Scientist: The target is a Vibrio sulfatase-modifying factor enzyme domain-containing protein: MEHDKAWNRLSYNSAIKVCSDLDMHLVSNSEWQALVDSKVMVNNQWPLQMPYWGDGQMGLFTNGKVSPLKGNTLLNVVCVGK

The starting nanobody, numbered sequentially, is: EVQLVESGGGLVQPGGSLRLSCAASGFTISSYSMAWFRQAPGKEREGVSGIRSSGGYTYYADSVKGRFTISSDNAKNTVYLQMNSLRPEDTAVYYCARAYIYVLADGFILLADYWGKGTLVTVSS

The predicted pose of the binder on its target:
């Protein structure tokens, strides 16, 4: 994996590109809920102070809420893949 | 039905090596991400390593990087974990899992939907 640069706090389009470069995609609403419910992000001390970009230009909030956000908003990025 | 059967665990001296195997049935491993987790006594289960179905990308917890290697043999429908330079803190039950891999800028998360029964690895002098 060739990620030697920080790619936290990206616009929506930049987040899509980061994930597509990995042959991955942004997280869906249901996948986000599963991540939140599992507590793996909390247990591994991953950044939860701000939302993540999700599929369909959704902000994925740490309480499990999902809401559309403007694409130029700078958010955390998580990618998922097969 | 999905089944994951781990083998290769045992007792080993610090600095030693073991190779774990995970035979999968009920699905083809080439279609899924696969992972290894471990659980030490009295601790929560933690992700150790993952391998993606496409591209062959691998992921390692910081505590095992450079010492452990995950690999797969699609023809045998089997996933492996080569563990070198073993330390007492590697003592745990190791579980094979079918999983999704989530990647962030400085790490990854493994979420499993199916688990094996586990194989015990003990690292002790």
């Amino acid at each position: 994996m060739e990620h030697d640069k920080a790619w936290n706090r990206l616009s929506y389009n930049s987040a899509i590109k980061v994930c597509s470069d990995l042959d991955m995609h942004l997280v869906s609403n249901s996948e986000w809920q599963a991540l939140v419910d599992s507590k793996v992000m909390v247990n591994n001390q991953w950044p939860l102070q701000m939302p993540y970009w999700g599929d369909g230009q959704m902000g994925l909030f740490t309480n499990g809420k999902v809401s559309p956000l403007k694409g130029n908003t700078l958010l955390n990025v998580v990618c998922v893949g097969k | 039905e999905v089944q994951l059967v781990e083998s290769g665990g045992g007792l080993v001296q610090p600095g030693g090596s073991l190779r774990l195997s995970c035979a999968a049935s009920g699905f083809t491993i080439s279609s899924y991400s696969m992972a290894w987790f471990r659980q030490a006594p009295g601790k929560e289960r933690e992700g150790v390593s993952g391998i993606r179905s496409s591209g062959g990308y691998t992921y390692y917890a910081d505590s095992v990087k450079g010492r452990f290697t995950i690999s797969s043999d699609n023809a045998k429908n089997t996933v492996y974990l080569q563990m070198n330079s073993l330390r007492p803190e590697d003592t745990a039950v190791y579980y094979c899992a079918r999983a999704y891999i989530y990647v962030l800028a400085d790490g990854f998360i493994l979420l499993a939907d199916y688990w094996g029964k586990g194989t015990l690895v003990t690292v002790s002098s």

All structures and binding outcomes here are computed predictions, not measurements.

Does Y57V+Y102D reduce the nanobody's affinity?

Colleague: Yes, predicted affinity falls sharply, and no reliable pose emerges. In CDR2, Y57 only grazes the target, but Y102 in CDR3 rests on target V27, L35, V78 and V80. A charged aspartate probably suits that hydrophobic patch poorly, though neither mutation is tested alone.

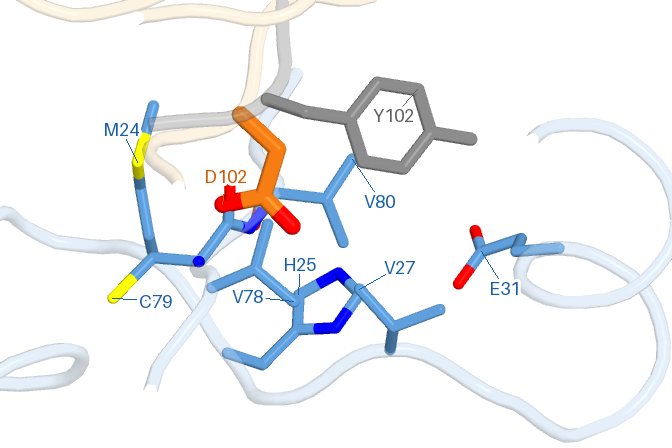
Y102D laid onto the earlier pose near target V27, V78 and V80, with the old side chain gray, the new orange and target residues blue. Dashes in these pictures mark polar contacts in a single prediction; the text counts only contacts that most of the models share.

Scientist: Does S54N+F108G retain, exceed or fall short of the starting design's binding?

Colleague: It falls far short in the prediction, with no dependable pose. S54 in CDR2 only brushes target D23 and K82, and F108 in CDR3 has no consistent contact, so contacts don't explain this. Glycine might loosen the loop.

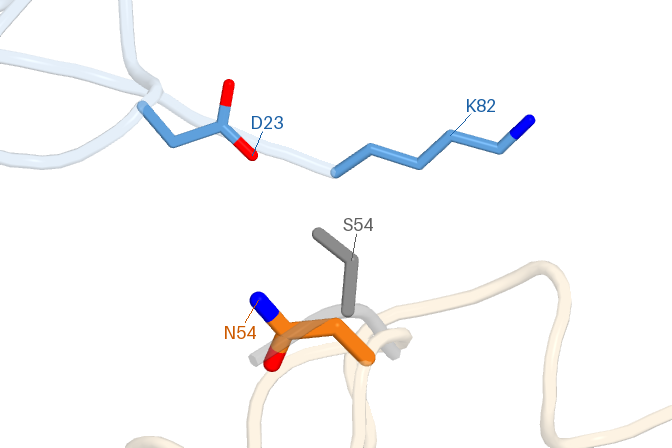
S54N laid onto the earlier pose beside target D23 and K82.

Scientist: Is Y102L+F108M an upgrade or a downgrade?

Colleague: A large predicted downgrade, again without a trustworthy pose. Leucine is hydrophobic but may not cover the target patch as tyrosine does. Replacing F108 could also be responsible.

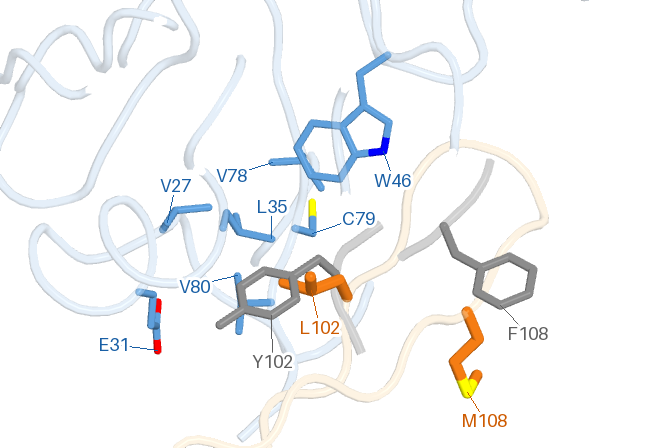
Y102L+F108M with target V27, L35, W46 and V80.

Scientist: Does binding go down after I109W+L111F?

Colleague: Yes, modelled binding goes down. At these CDR3 positions, W109 keeps isoleucine's contacts with target V40 and W46 and adds N44, but F111 loses leucine's hold on target L35. Bulky rings may fit poorly against this helical surface.

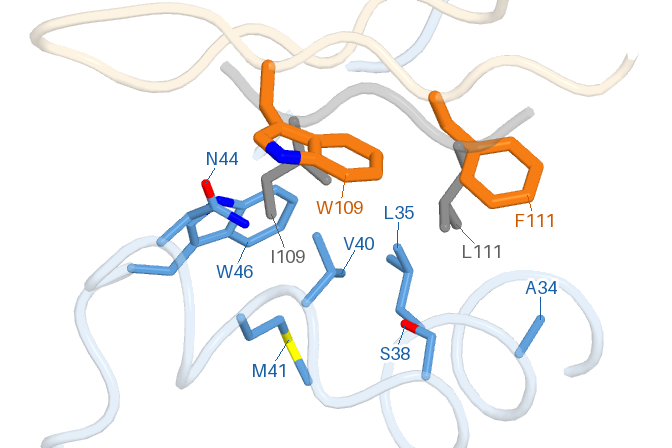
I109W+L111F near target L35, V40, N44 and W46.

Scientist: Is Y57H+L104F worth pursuing?

Colleague: Yes, it is predicted to bind better and becomes the working design. In CDR3, F104 keeps leucine's contacts with target W46, Y52 and V78 and reaches M41, while binder D106 now meets target K5. H57 makes no lasting contact, so a ring filling that aromatic site is the likelier, though unproven, explanation.

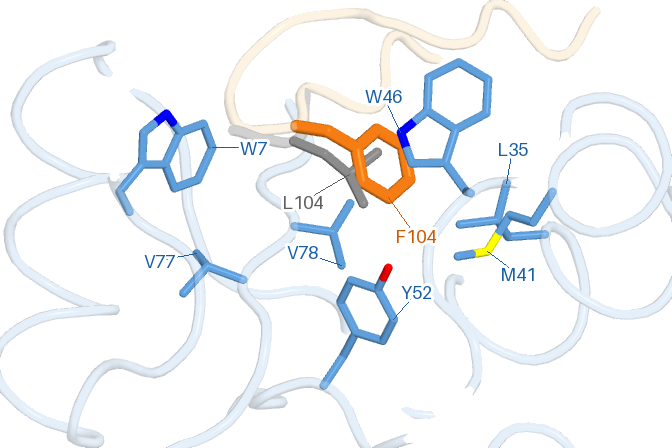
L104F among target M41, W46, Y52 and V78.

Scientist: What is the expected outcome of Y100A?

Colleague: Probably much weaker binding, with no credible pose. Y100 in CDR3 lies against target V80. Alanine removes the ring, which may both cover that valine and support the loop.

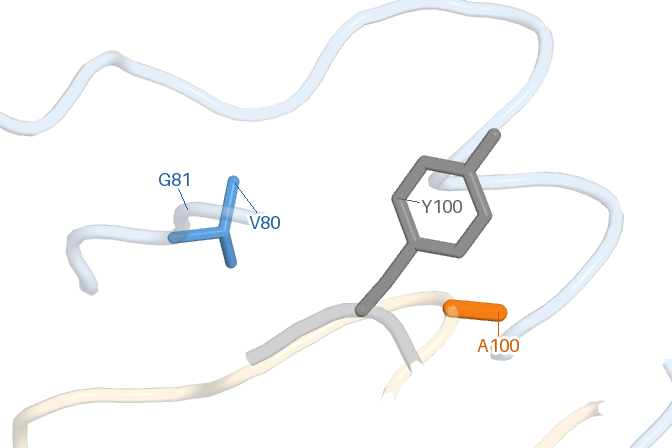
Y100A beside target V80 and G81.

Scientist: Does S33D reduce affinity?

Colleague: Yes, predicted affinity drops steeply. S33 in CDR1 lightly touches target G81 and K82, while aspartate only brushes G81. Binder Y32 and S53 lose target K82, and binder R52 loses its hydrogen bond to target L22's backbone. The spot may be too tight for a carboxylate, despite the nearby lysine.

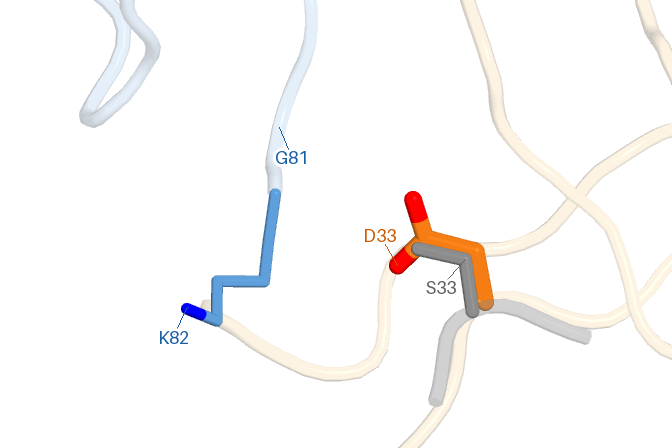
S33D beside target G81 and K82.

Scientist: How does G107S compare with the working design?

Colleague: It exceeds it in predicted binding and takes its place. Glycine in CDR3 barely reaches target W46, whereas serine packs against it and forms a hydrogen bond, plausibly anchoring the loop. Binder S33 also gains a hydrogen bond to target G81's backbone, and binder R52 a salt bridge with target D23. The R52 bond to target L22 and the F104 contact with target V78 disappear.

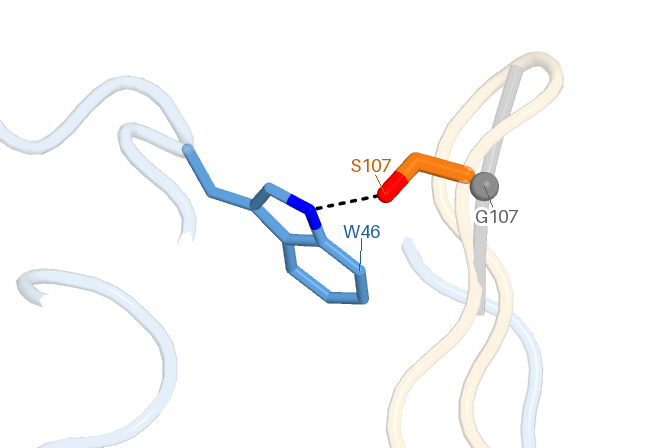
G107S beside target W46.

Scientist: Is F104M+L111W an upgrade or a downgrade?

Colleague: A large computed downgrade. M104 keeps target W46 and picks up V78, but gives up P47 and Y52. Where leucine touches target A34, L35, S38 and V40, W111 retains only S38. Binder R52 loses its salt bridge too. Poorer packing at either mutated position could contribute.

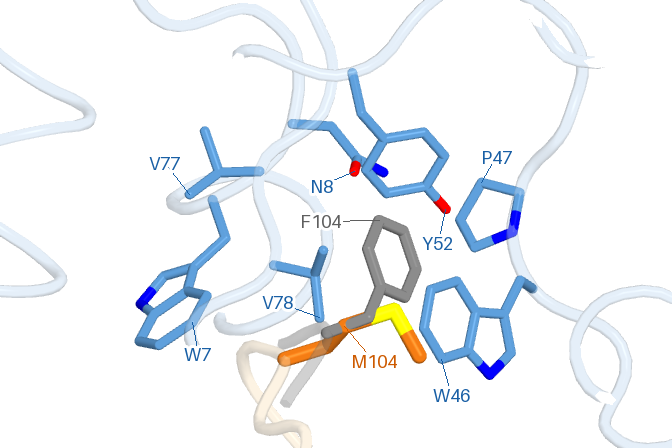
F104M near target W46, P47, Y52 and V78.

Scientist: Does binding go down with Y32I+A105G?

Colleague: Yes, in the prediction it does. Y32 in CDR1 rests on target K82, and A105 in CDR3 on target W7; both replacements merely graze those partners. Binder S33 also loses its bond to target G81. Both smaller side chains seem to surrender useful packing.

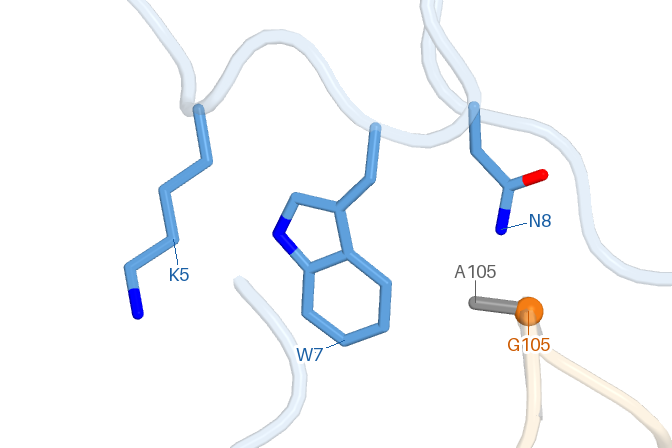
A105G near target K5, W7 and N8.

Scientist: Is S107P worth pursuing?

Colleague: No, it is predicted to bind far worse. Proline lacks serine's hydroxyl, and both the hydrogen bond and packing with target W46 vanish. Binder Y102 loses target W46 and binder I109 loses target L35, suggesting that proline also distorts the loop.

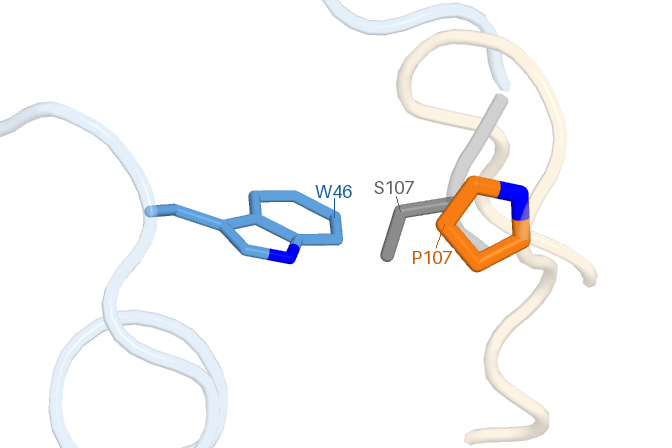
S107P beside target W46.

Scientist: What should we expect from V103M?

Colleague: Probably diminished binding. This CDR3 position keeps its backbone pairing with target C79 and its packing on W7 and M24, but loses L22. The bond from binder S33 to target G81 and the R52 salt bridge also go. Compact, branched valine may seat the strand better.

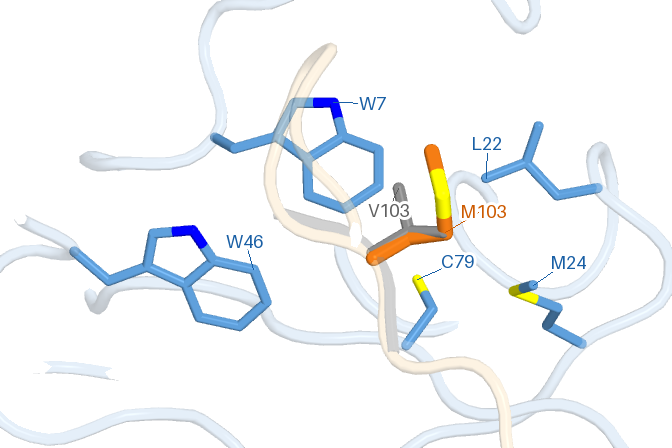
V103M among target W7, L22, M24 and C79.

Scientist: Does S31L+R52T reduce affinity?

Colleague: No, predicted affinity rises, making this the working design. Position 31 in CDR1 only skims target K82 with either residue. In CDR2, threonine gives up arginine's salt bridge with target D23 and hydrogen bonds to the D23 and K82 backbone, barely reaching M24. However, binder H57 now packs and hydrogen-bonds with target D23, and binder S33 pairs with target K82 backbone to backbone. Removing the long arginine may let its neighbours settle closer, though the mutations aren't separated.

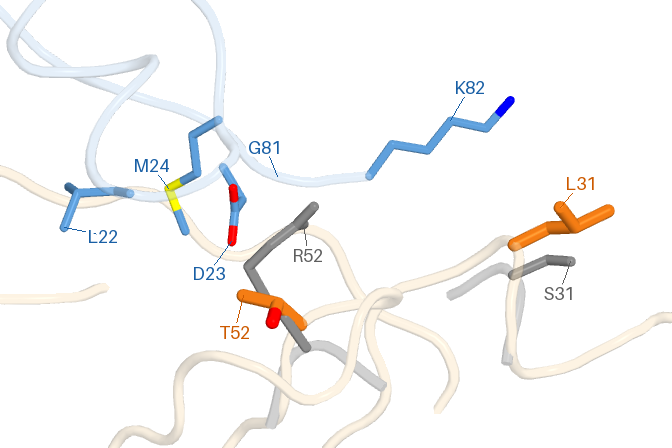
S31L+R52T near target D23, M24 and K82.

Scientist: Does L31V+Y32K retain that binding?

Colleague: It roughly retains the predicted binding, and the working design stays. Position 31 remains marginal, while K32 only grazes target K82, which tyrosine packs against. That packing appears dispensable here.

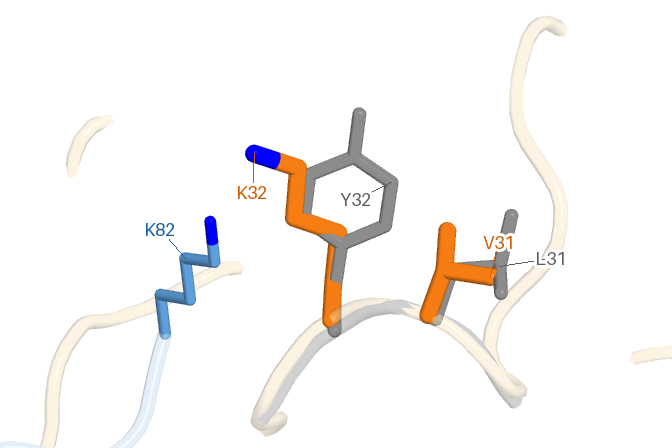
L31V+Y32K beside target K82.

Scientist: Is Y100F+Y102W an upgrade or a downgrade?

Colleague: A predicted downgrade. F100 keeps target V80 and K82 but loses E31. W102 loses tyrosine's hydrogen bond to the target's E31 backbone and its packing on W46 and V78. Binder I109 and L111 also leave target L35. The missing hydroxyls or tryptophan's bulk could be responsible.

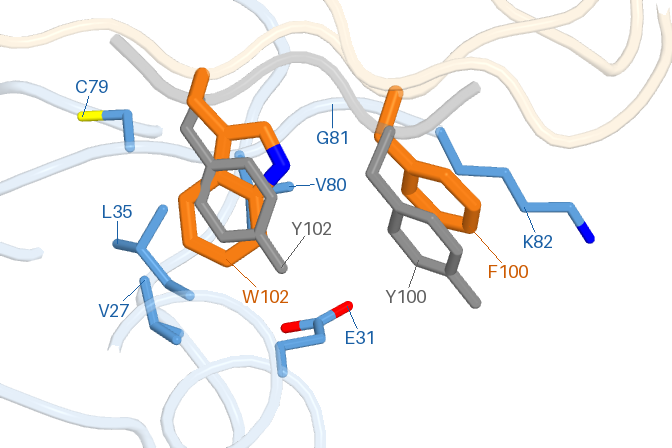
Y100F+Y102W near target V27, E31, L35 and V80.

Scientist: Does binding go down after H57F+Y59D?

Colleague: Yes, computed binding declines. F57 touches target L22 and M24 but cannot form histidine's hydrogen bond to D23. Nearby in CDR2, D59 abandons tyrosine's packing on target M24. Binder S53 and S54 gain hydrogen bonds, apparently without compensating, while S33 loses its backbone pairing with target K82.

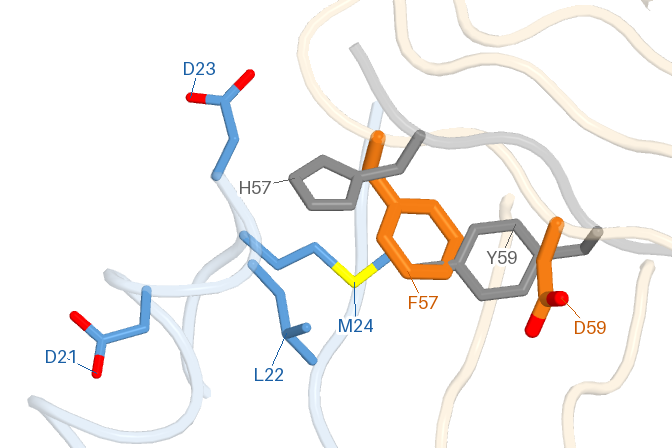
H57F+Y59D near target L22, D23 and M24.

Scientist: Is L111W worth pursuing by itself?

Colleague: No, it is expected to bind worse. Tryptophan keeps target S38 but loses L35, as phenylalanine does earlier. Hydrogen bonds from binder S33 to target K82 and binder H57 to target D23 also disappear, suggesting that the ring's bulk shifts the wider interface.

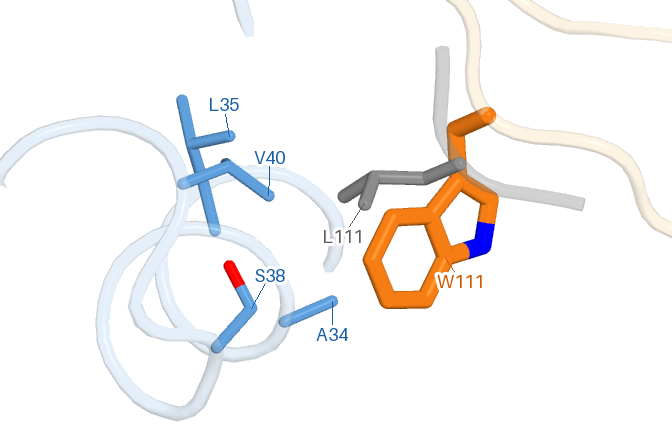
L111W near target A34, L35, S38 and V40.

Scientist: Which design is best overall?

Colleague: The one carrying S31L+R52T+Y57H+L104F+G107S, with a confidently modelled interface and far better predicted binding than the start: EVQLVESGGGLVQPGGSLRLSCAASGFTISLYSMAWFRQAPGKEREGVSGITSSGGHTYYADSVKGRFTISSDNAKNTVYLQMNSLRPEDTAVYYCARAYIYVFADSFILLADYWGKGTLVTVSS

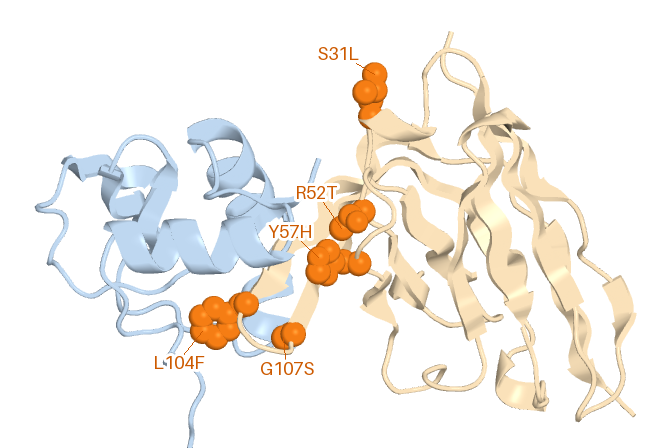
The final complex, with the target pale blue, the binder pale orange and side chains that differ from the start as orange spheres.

Scientist: What does this target want from a binder?

Colleague: The predictions favor a largely hydrophobic CDR3, with I101 and V103 pairing their backbones with target G81 and C79. They favor tyrosines at 100 and 102 over target E31 and V80, compact valine at 103, and phenylalanine at 104 against target W46 and Y52. Small side chains suit the turn, with A105 on target W7 and S107 hydrogen-bonding to target W46. Aliphatic I109 and L111 cover target L35.

Outside CDR3, they favor small, neutral S33 by the target's C-terminus, and T52 alongside H57, which bonds to target D23, with Y59 on target M24. Positions 31 and 32 look more tolerant.

They disfavor aspartate at 33, alanine at 100, methionine at 103, proline at 107 and large rings at 111. Replacing Y102 or F108 also looks risky, although that evidence comes only from paired mutations.